Student: The target is a MaoC-like domain-containing protein from the Patescibacteria group: MKFEDINVGYETEPVLCSFSEEDIKAFAKLSGDQSPLHLDDGFARTKGYKGRLAHGLLVASKFSYLVGMVIPGKDSLYLSQNLNFHRPILAGEKFKVKGTVVSKSESTKIVEIKMEIFDSEGRVAVEGRALVKII

The starting nanobody, numbered sequentially along its chain, is: QVQLQESGGGLVQAGGSLRLSCAASGYTFSDLIMGWYRQAPGKEREFVAAIFVTGGTVYADSVKGRFTISRDNAKNTVYLQMNSLKPEDTAVYYCAAEPSKSSSKTYWGQGTQVTVSS

The predicted pose of the binder on its target:
């Protein structure tokens, strides 16, 4: 999107996502985070979960999809992101990712985007805010 | 109508520090994106730093690691802490404000002179 076409209050259509066990194994290898909480259902169950969890940062990686593909898209530079993790996402669990434009600066061409991930029960699992420059 | 008043400029030796302040009125301060720009004689006004409504900050490459922007919403004030000053930092420094929820208009202060002697 061009900067002038981005309006404060715009909400993306929620995108349905999930991560398979293979996706999680690949991220564990890539990141080096081999914790059994992410790789072993039995271990996760001993900690009170229904099965293995996707890494919080893997789930949050869908915010990169929002920035790079949806809002603002290809002509953007991702400057910063904060994150709060409220609830886990299980392997195979369906979740939705959504972005909302909360401010824009004409002088810098930077937009501020609130980003949310909702679990399969509609509860907020991950939230944060990004600063993104339109280049 | 946003009104801005800078203060804290002056003469300082290279390597020294200075803190600029900018008081804002005429708008809900916590909804303003605040920034600092500077203009040296014969040059165009250039971006220095900005602080967004959620506290995220952005800096020009020339000042990263030396300058820190901050805000105090209780005092309706934005600050620019300038450390390790260089003669190249000599300029008039302008406070800027942009309403985050409405108009694209940028409001400017009158400027404060910063002079860095070698």

Tutor: All structures and binding effects here are computed estimates that only experiments could confirm.

Student: Would mutating the nanobody's G to E at position 56 and V to M at position 58 strengthen its grip?

Tutor: No, the predicted grip is far weaker. In CDR2, G56 grazes target L131 and V58 rests on target I110. The mutant has no reliable docking arrangement, so neither mutation can be singled out.

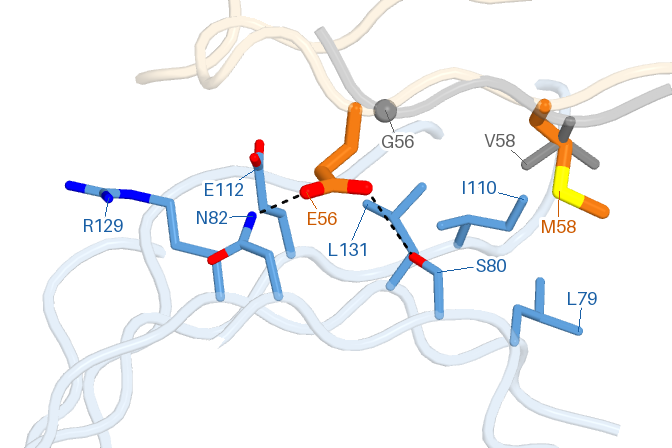
G to E at position 56 and V to M at position 58, with old side chains gray, new ones orange and target residues, including I110 and L131, blue. Only one of the repeated predictions is pictured each time, with dashes for its possible hydrogen bonds; only those that persist from model to model count as bonds in the text.

Student: Where do T to S at position 54 and G to M at position 56 stand against the parent?

Tutor: Ahead in predicted binding, so this becomes the parent. S54 keeps threonine's hydrogen bond to target E112 but gives up packing against E112 and R129. M56 spreads over the target's strand residues S80, R129, A130 and L131. That added coverage plausibly helps, though the mutations come together.

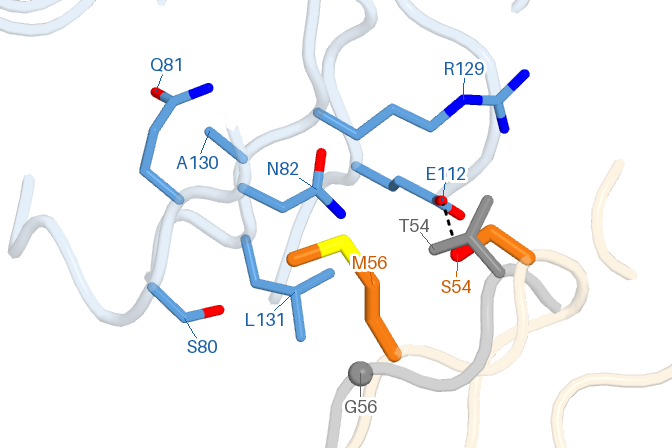
T to S at position 54 and G to M at position 56, beside target E112, R129 and L131.

Student: What do M to S at position 56 and V to I at position 58 do to binding?

Tutor: Predicted binding becomes weaker. Short S56 reaches only target L131, and binder S104 leaves target E106. I58 adds target L79 to its I110 contact, apparently without making up the loss.

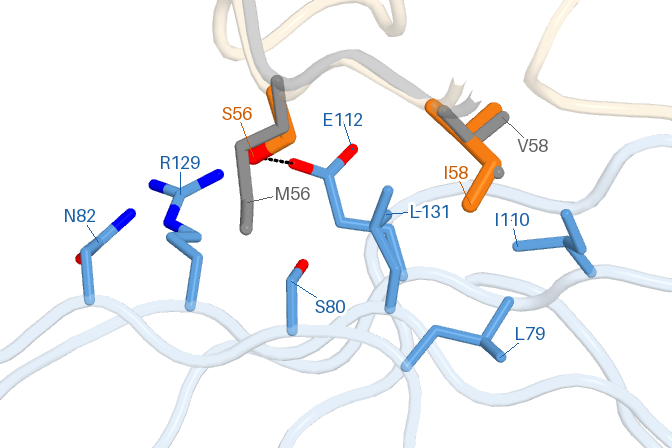
M to S at position 56 and V to I at position 58, near target L79, I110 and L131.

Student: After M to I at position 56, T to G at position 57, P to L at position 99 and S to Y at position 100, is binding more or less avid?

Tutor: Much less avid, the model suggests. I56 keeps only target L131, so being hydrophobic seems insufficient there, and G57 loses a faint L131 contact. In CDR3, L99 brushes target K104, while Y100 adds packing on target V8 and a backbone hydrogen bond with K104. Those gains don't rescue the combination.

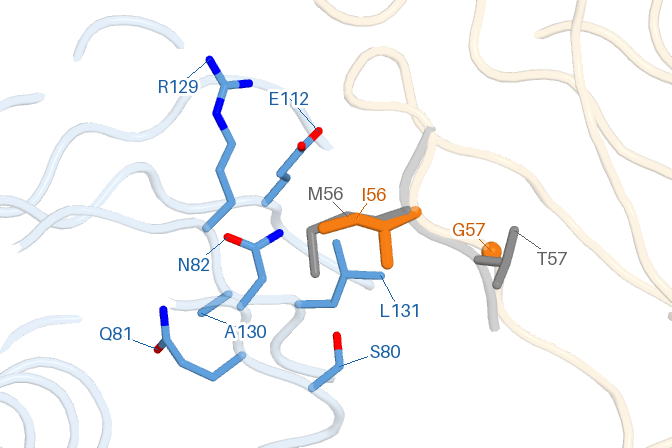
M to I at position 56 and T to G at position 57, near target R129 and L131.

Student: Would I to W at position 33, V to I at position 58, P to A at position 99 and K to F at position 101 tighten the hold?

Tutor: No, it is predicted to loosen greatly, with no dependable placement. The parent's I33, in CDR1, lies against target S105, and its K101 against target V8. Tryptophan may crowd S105, but any of these mutations could contribute.

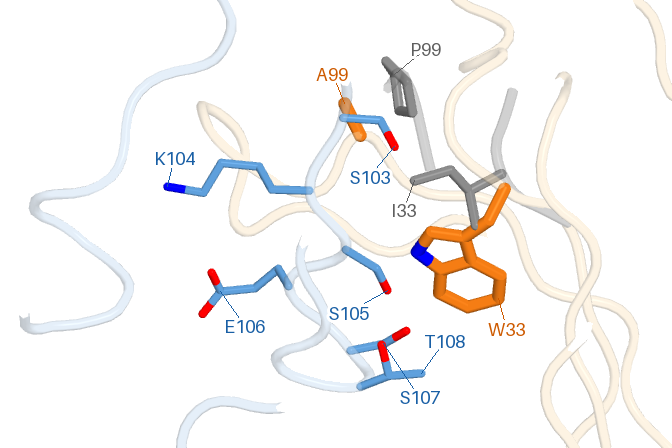
I to W at position 33 and P to A at position 99, overlaid on the parent's pose near target K104 and S105.

Student: How do E to Y at position 98 and S to H at position 104 compare with the parent?

Tutor: Far behind in predicted binding, and the docking is uncertain. Binder E98 hydrogen-bonds to target S105 and S107 and the backbone of loop residues E106 and S107, while binder S104 touches E106. Tyrosine probably cannot replace a carboxylate that accepts several bonds at once.

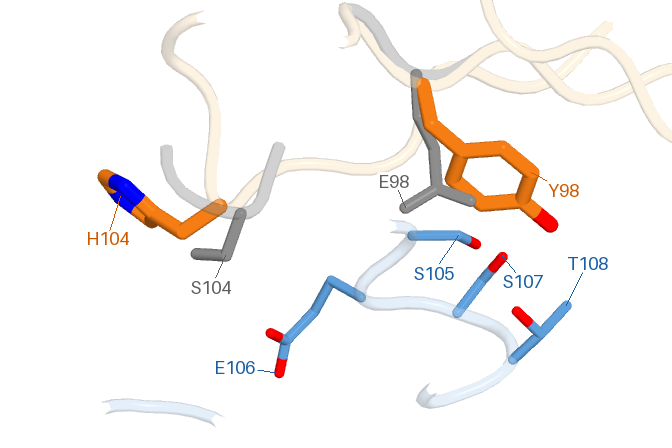
E to Y at position 98 and S to H at position 104, overlaid on the parent's pose near target S105, E106 and S107.

Student: What follows from S to H at position 100 and S to G at position 102?

Tutor: Predicted binding becomes stronger, giving a new parent. Where serine merely leans on target S103, H100 hydrogen-bonds to S103 and the backbone of target V102, and pairs backbones with target K104. G102 only skims K104, and binder S104 loses target E106. The new bonds are a likely explanation, though glycine's flexibility could help.

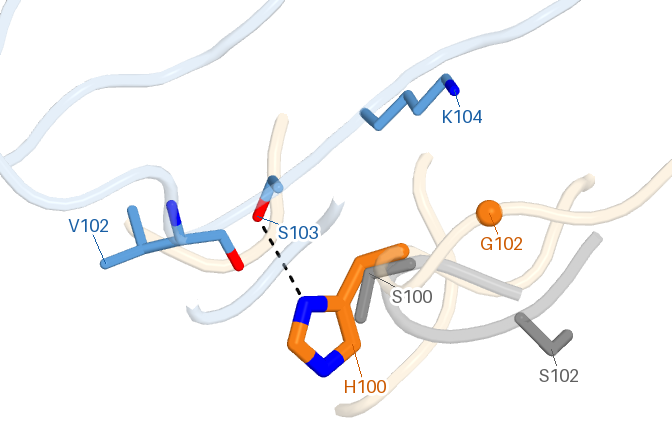
S to H at position 100 and S to G at position 102, beside target V102, S103 and K104.

Student: With F to R at position 52 and K to F at position 101, is binding more or less avid?

Tutor: Far less avid in the prediction, which finds no convincing fit. F52, in CDR2, covers target S103, S105, I110 and L131. A charged arginine probably suits that partly hydrophobic patch poorly, although K101, which touches target V8, changes too.

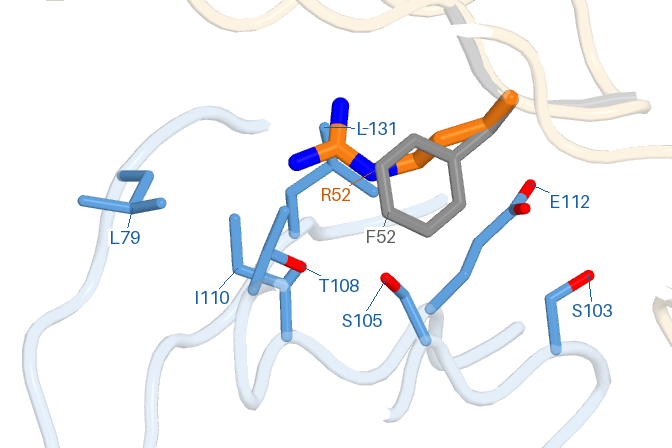
F to R at position 52, overlaid on the parent's pose near target I110 and L131.

Student: Would I to F at position 33 and S to V at position 54 strengthen the grip?

Tutor: No, the computed grip weakens sharply, leaving the placement unresolved. Valine lacks the hydroxyl that bonds to target E112, and phenylalanine may be too bulky beside target S105.

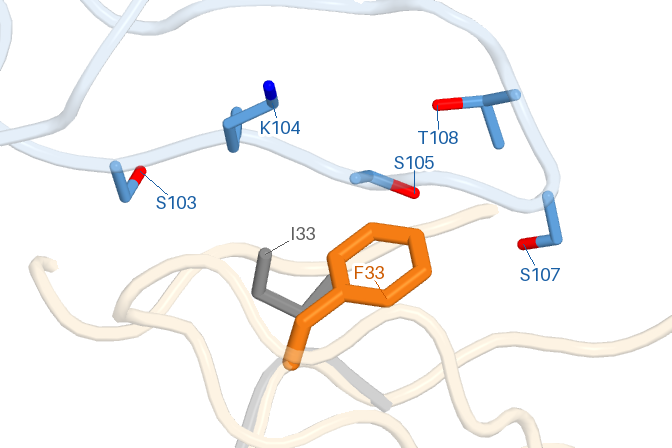
I to F at position 33, near target S105.

Student: Where do F to Y at position 52 and V to I at position 53 stand?

Tutor: Far behind the parent in predicted binding. Y52 keeps target S105, I110 and L131, trades target S103 for E112, and hydrogen-bonds to T108. I53, like valine, only grazes the target. These contacts don't explain the drop.

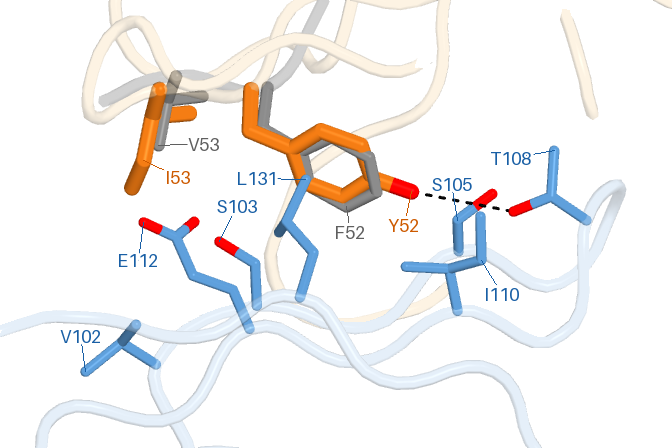
F to Y at position 52 and V to I at position 53, near target T108, I110 and E112.

Student: What comes of F to L at position 52, S to G at position 54, P to R at position 99 and G to T at position 102?

Tutor: Predicted binding becomes much weaker, with no trustworthy complex. Losing the ring over target I110 and L131 and the hydroxyl for target E112 probably matters more than replacing P99 and G102, which just brush target K104.

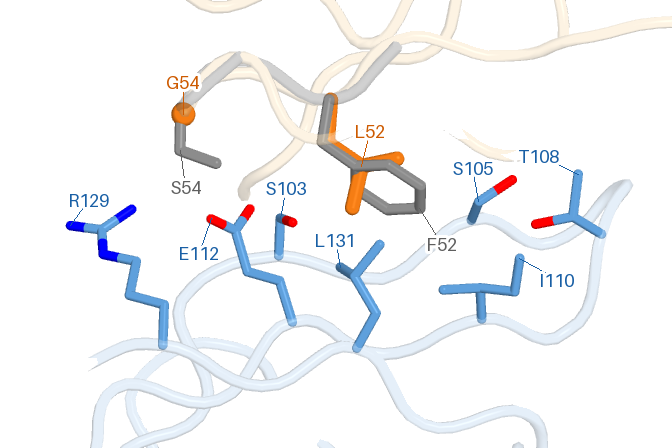
F to L at position 52 and S to G at position 54, near target I110, E112 and L131.

Student: After M to N at position 56 and H to Q at position 100, is binding more or less avid?

Tutor: Less avid, by the model. Shorter, polar N56 keeps target L131 but loses R129 and A130. Q100 bonds to the target's K104 backbone but lacks histidine's bonds to V102 and S103. Binder K101 leaves target V8, and extra packing by binder I33 and V53 apparently cannot compensate.

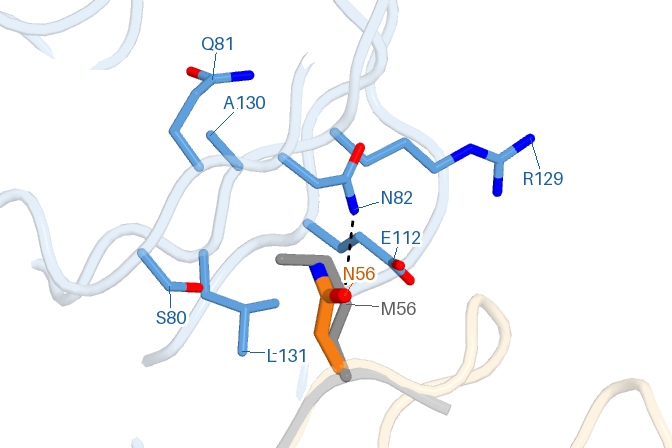
M to N at position 56, near target R129, A130 and L131.

Student: Would I to F at position 33 and F to Y at position 52 improve the hold?

Tutor: No, the predicted hold is far weaker and the docking unsettled. Both enlarge side chains that meet target S105, so crowding is possible. Each also appears in an earlier poor mutant, though never alone.

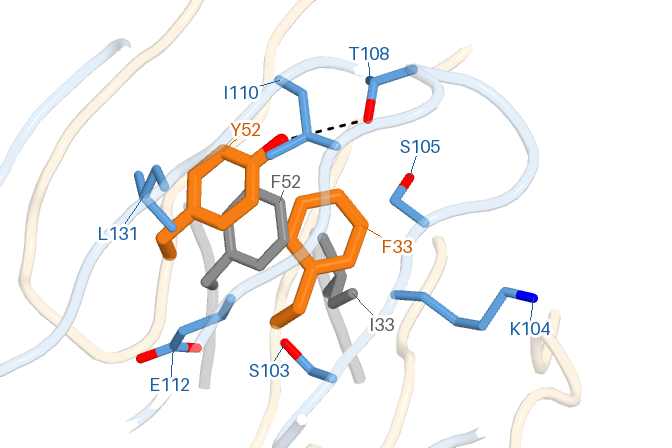
I to F at position 33 and F to Y at position 52, around target S105.

Student: How do F to R at position 52, S to V at position 54, E to S at position 98 and G to Y at position 102 compare?

Tutor: Far behind the parent in predicted binding, without a credible arrangement. The mutant gives up the aromatic packing, the hydroxyl for target E112 and the carboxylate holding target S105 and S107. Any of these losses might suffice.

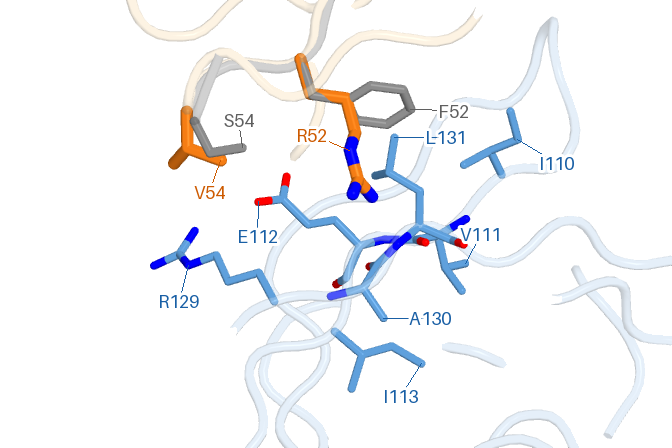
F to R at position 52 and S to V at position 54, overlaid on the parent's pose near target I110 and E112.

Student: What effect do M to Y at position 56 and S to D at position 103 have?

Tutor: Predicted binding becomes much weaker, and no position on the target is well supported. A rigid ring may not follow target R129, A130 and L131 as methionine does. Binder position 103 also lies beside target E106, which could repel aspartate.

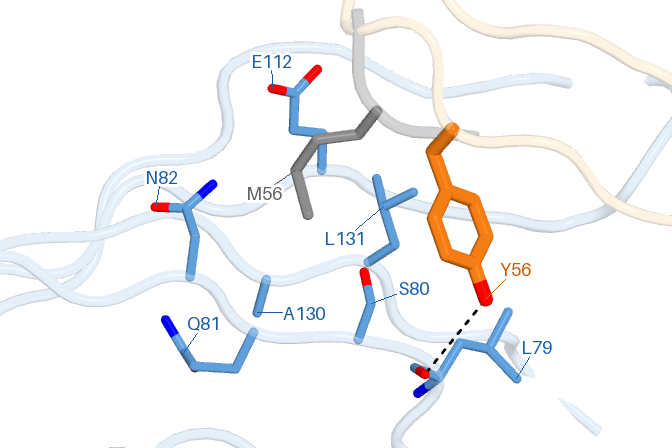
M to Y at position 56, near target A130 and L131.

Student: With T to I at position 57, P to Y at position 99, S to A at position 103 and T to V at position 106, is binding more or less avid?

Tutor: More avid, the prediction suggests, so this becomes the parent. I57, Y99 and A103 only skim target L131, K104 and E106 respectively, like their predecessors. V106, with a methyl replacing threonine's hydroxyl, settles more closely against target S107. That may help, but the contacts explain little of the gain.

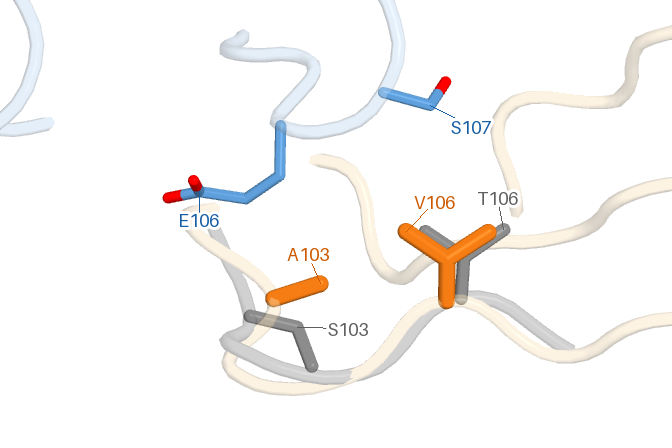
S to A at position 103 and T to V at position 106, beside target E106 and S107.

Student: Would M to S at position 56, H to S at position 100, G to S at position 102 and A to S at position 103 strengthen the grip?

Tutor: No, the predicted grip is far weaker. S56 keeps only target L131, losing E112, R129 and A130, and S100 lacks the backbone bond with target K104. Both losses plausibly matter. Binder positions 102 and 103 remain peripheral, and E98 gains packing on target S107.

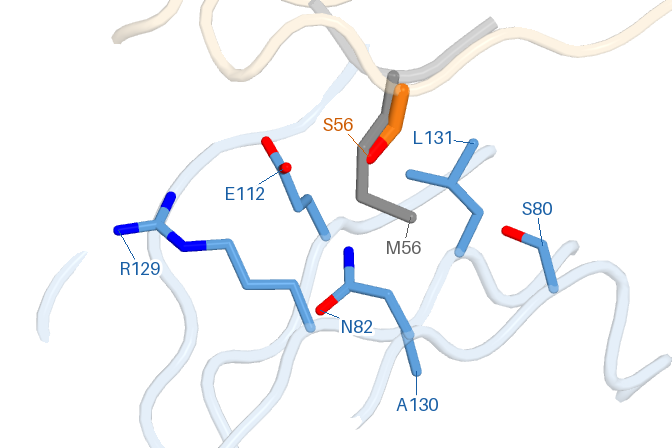
M to S at position 56, near target E112, R129 and L131.

Student: Which design is best overall?

Tutor: The parent carrying S54, M56, I57, Y99, H100, G102, A103 and V106. It is confidently modelled and predicted to bind far better than the start: QVQLQESGGGLVQAGGSLRLSCAASGYTFSDLIMGWYRQAPGKEREFVAAIFVSGMIVYADSVKGRFTISRDNAKNTVYLQMNSLKPEDTAVYYCAAEYHKGASKVYWGQGTQVTVSS

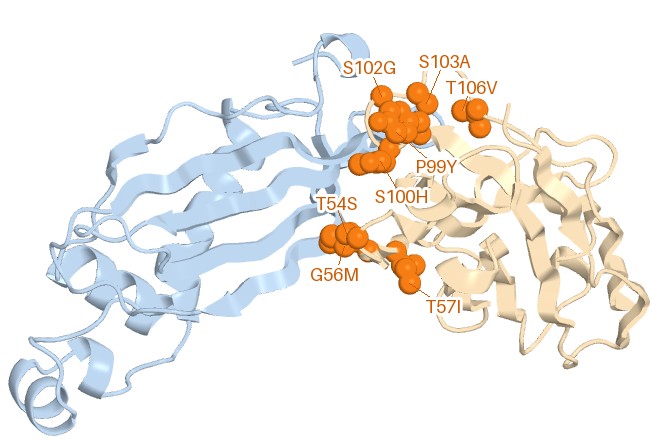
The final complex, with the target pale blue, the binder pale orange and side chains differing from the start as orange spheres.

Student: What does this target want from a binder?

Tutor: The predictions favor packing across its strands and hydrogen bonds around its loop. On the strands, that means phenylalanine at binder position 52 over I110 and L131, a small hydroxyl at 54 for E112, long, flexible methionine at 56 across R129, A130 and L131, and compact hydrophobic I33 and V58 against S105 and I110.

Around the loop, they favor binder E98 bonding to target S105, E106 and S107, with framework Y37 also bonding to S107. Binder F47, K101 and V106 pack against target T108, V8 and S107 respectively. Histidine is favored at 100, though only its backbone bond with target K104 persists in the final design.

They disfavor aromatic bulk at 33, replacing F52 or E98, losing the hydroxyl at 54, and shorter, branched or aromatic substitutes for M56. Since every mutant combines mutations, these preferences remain inferences.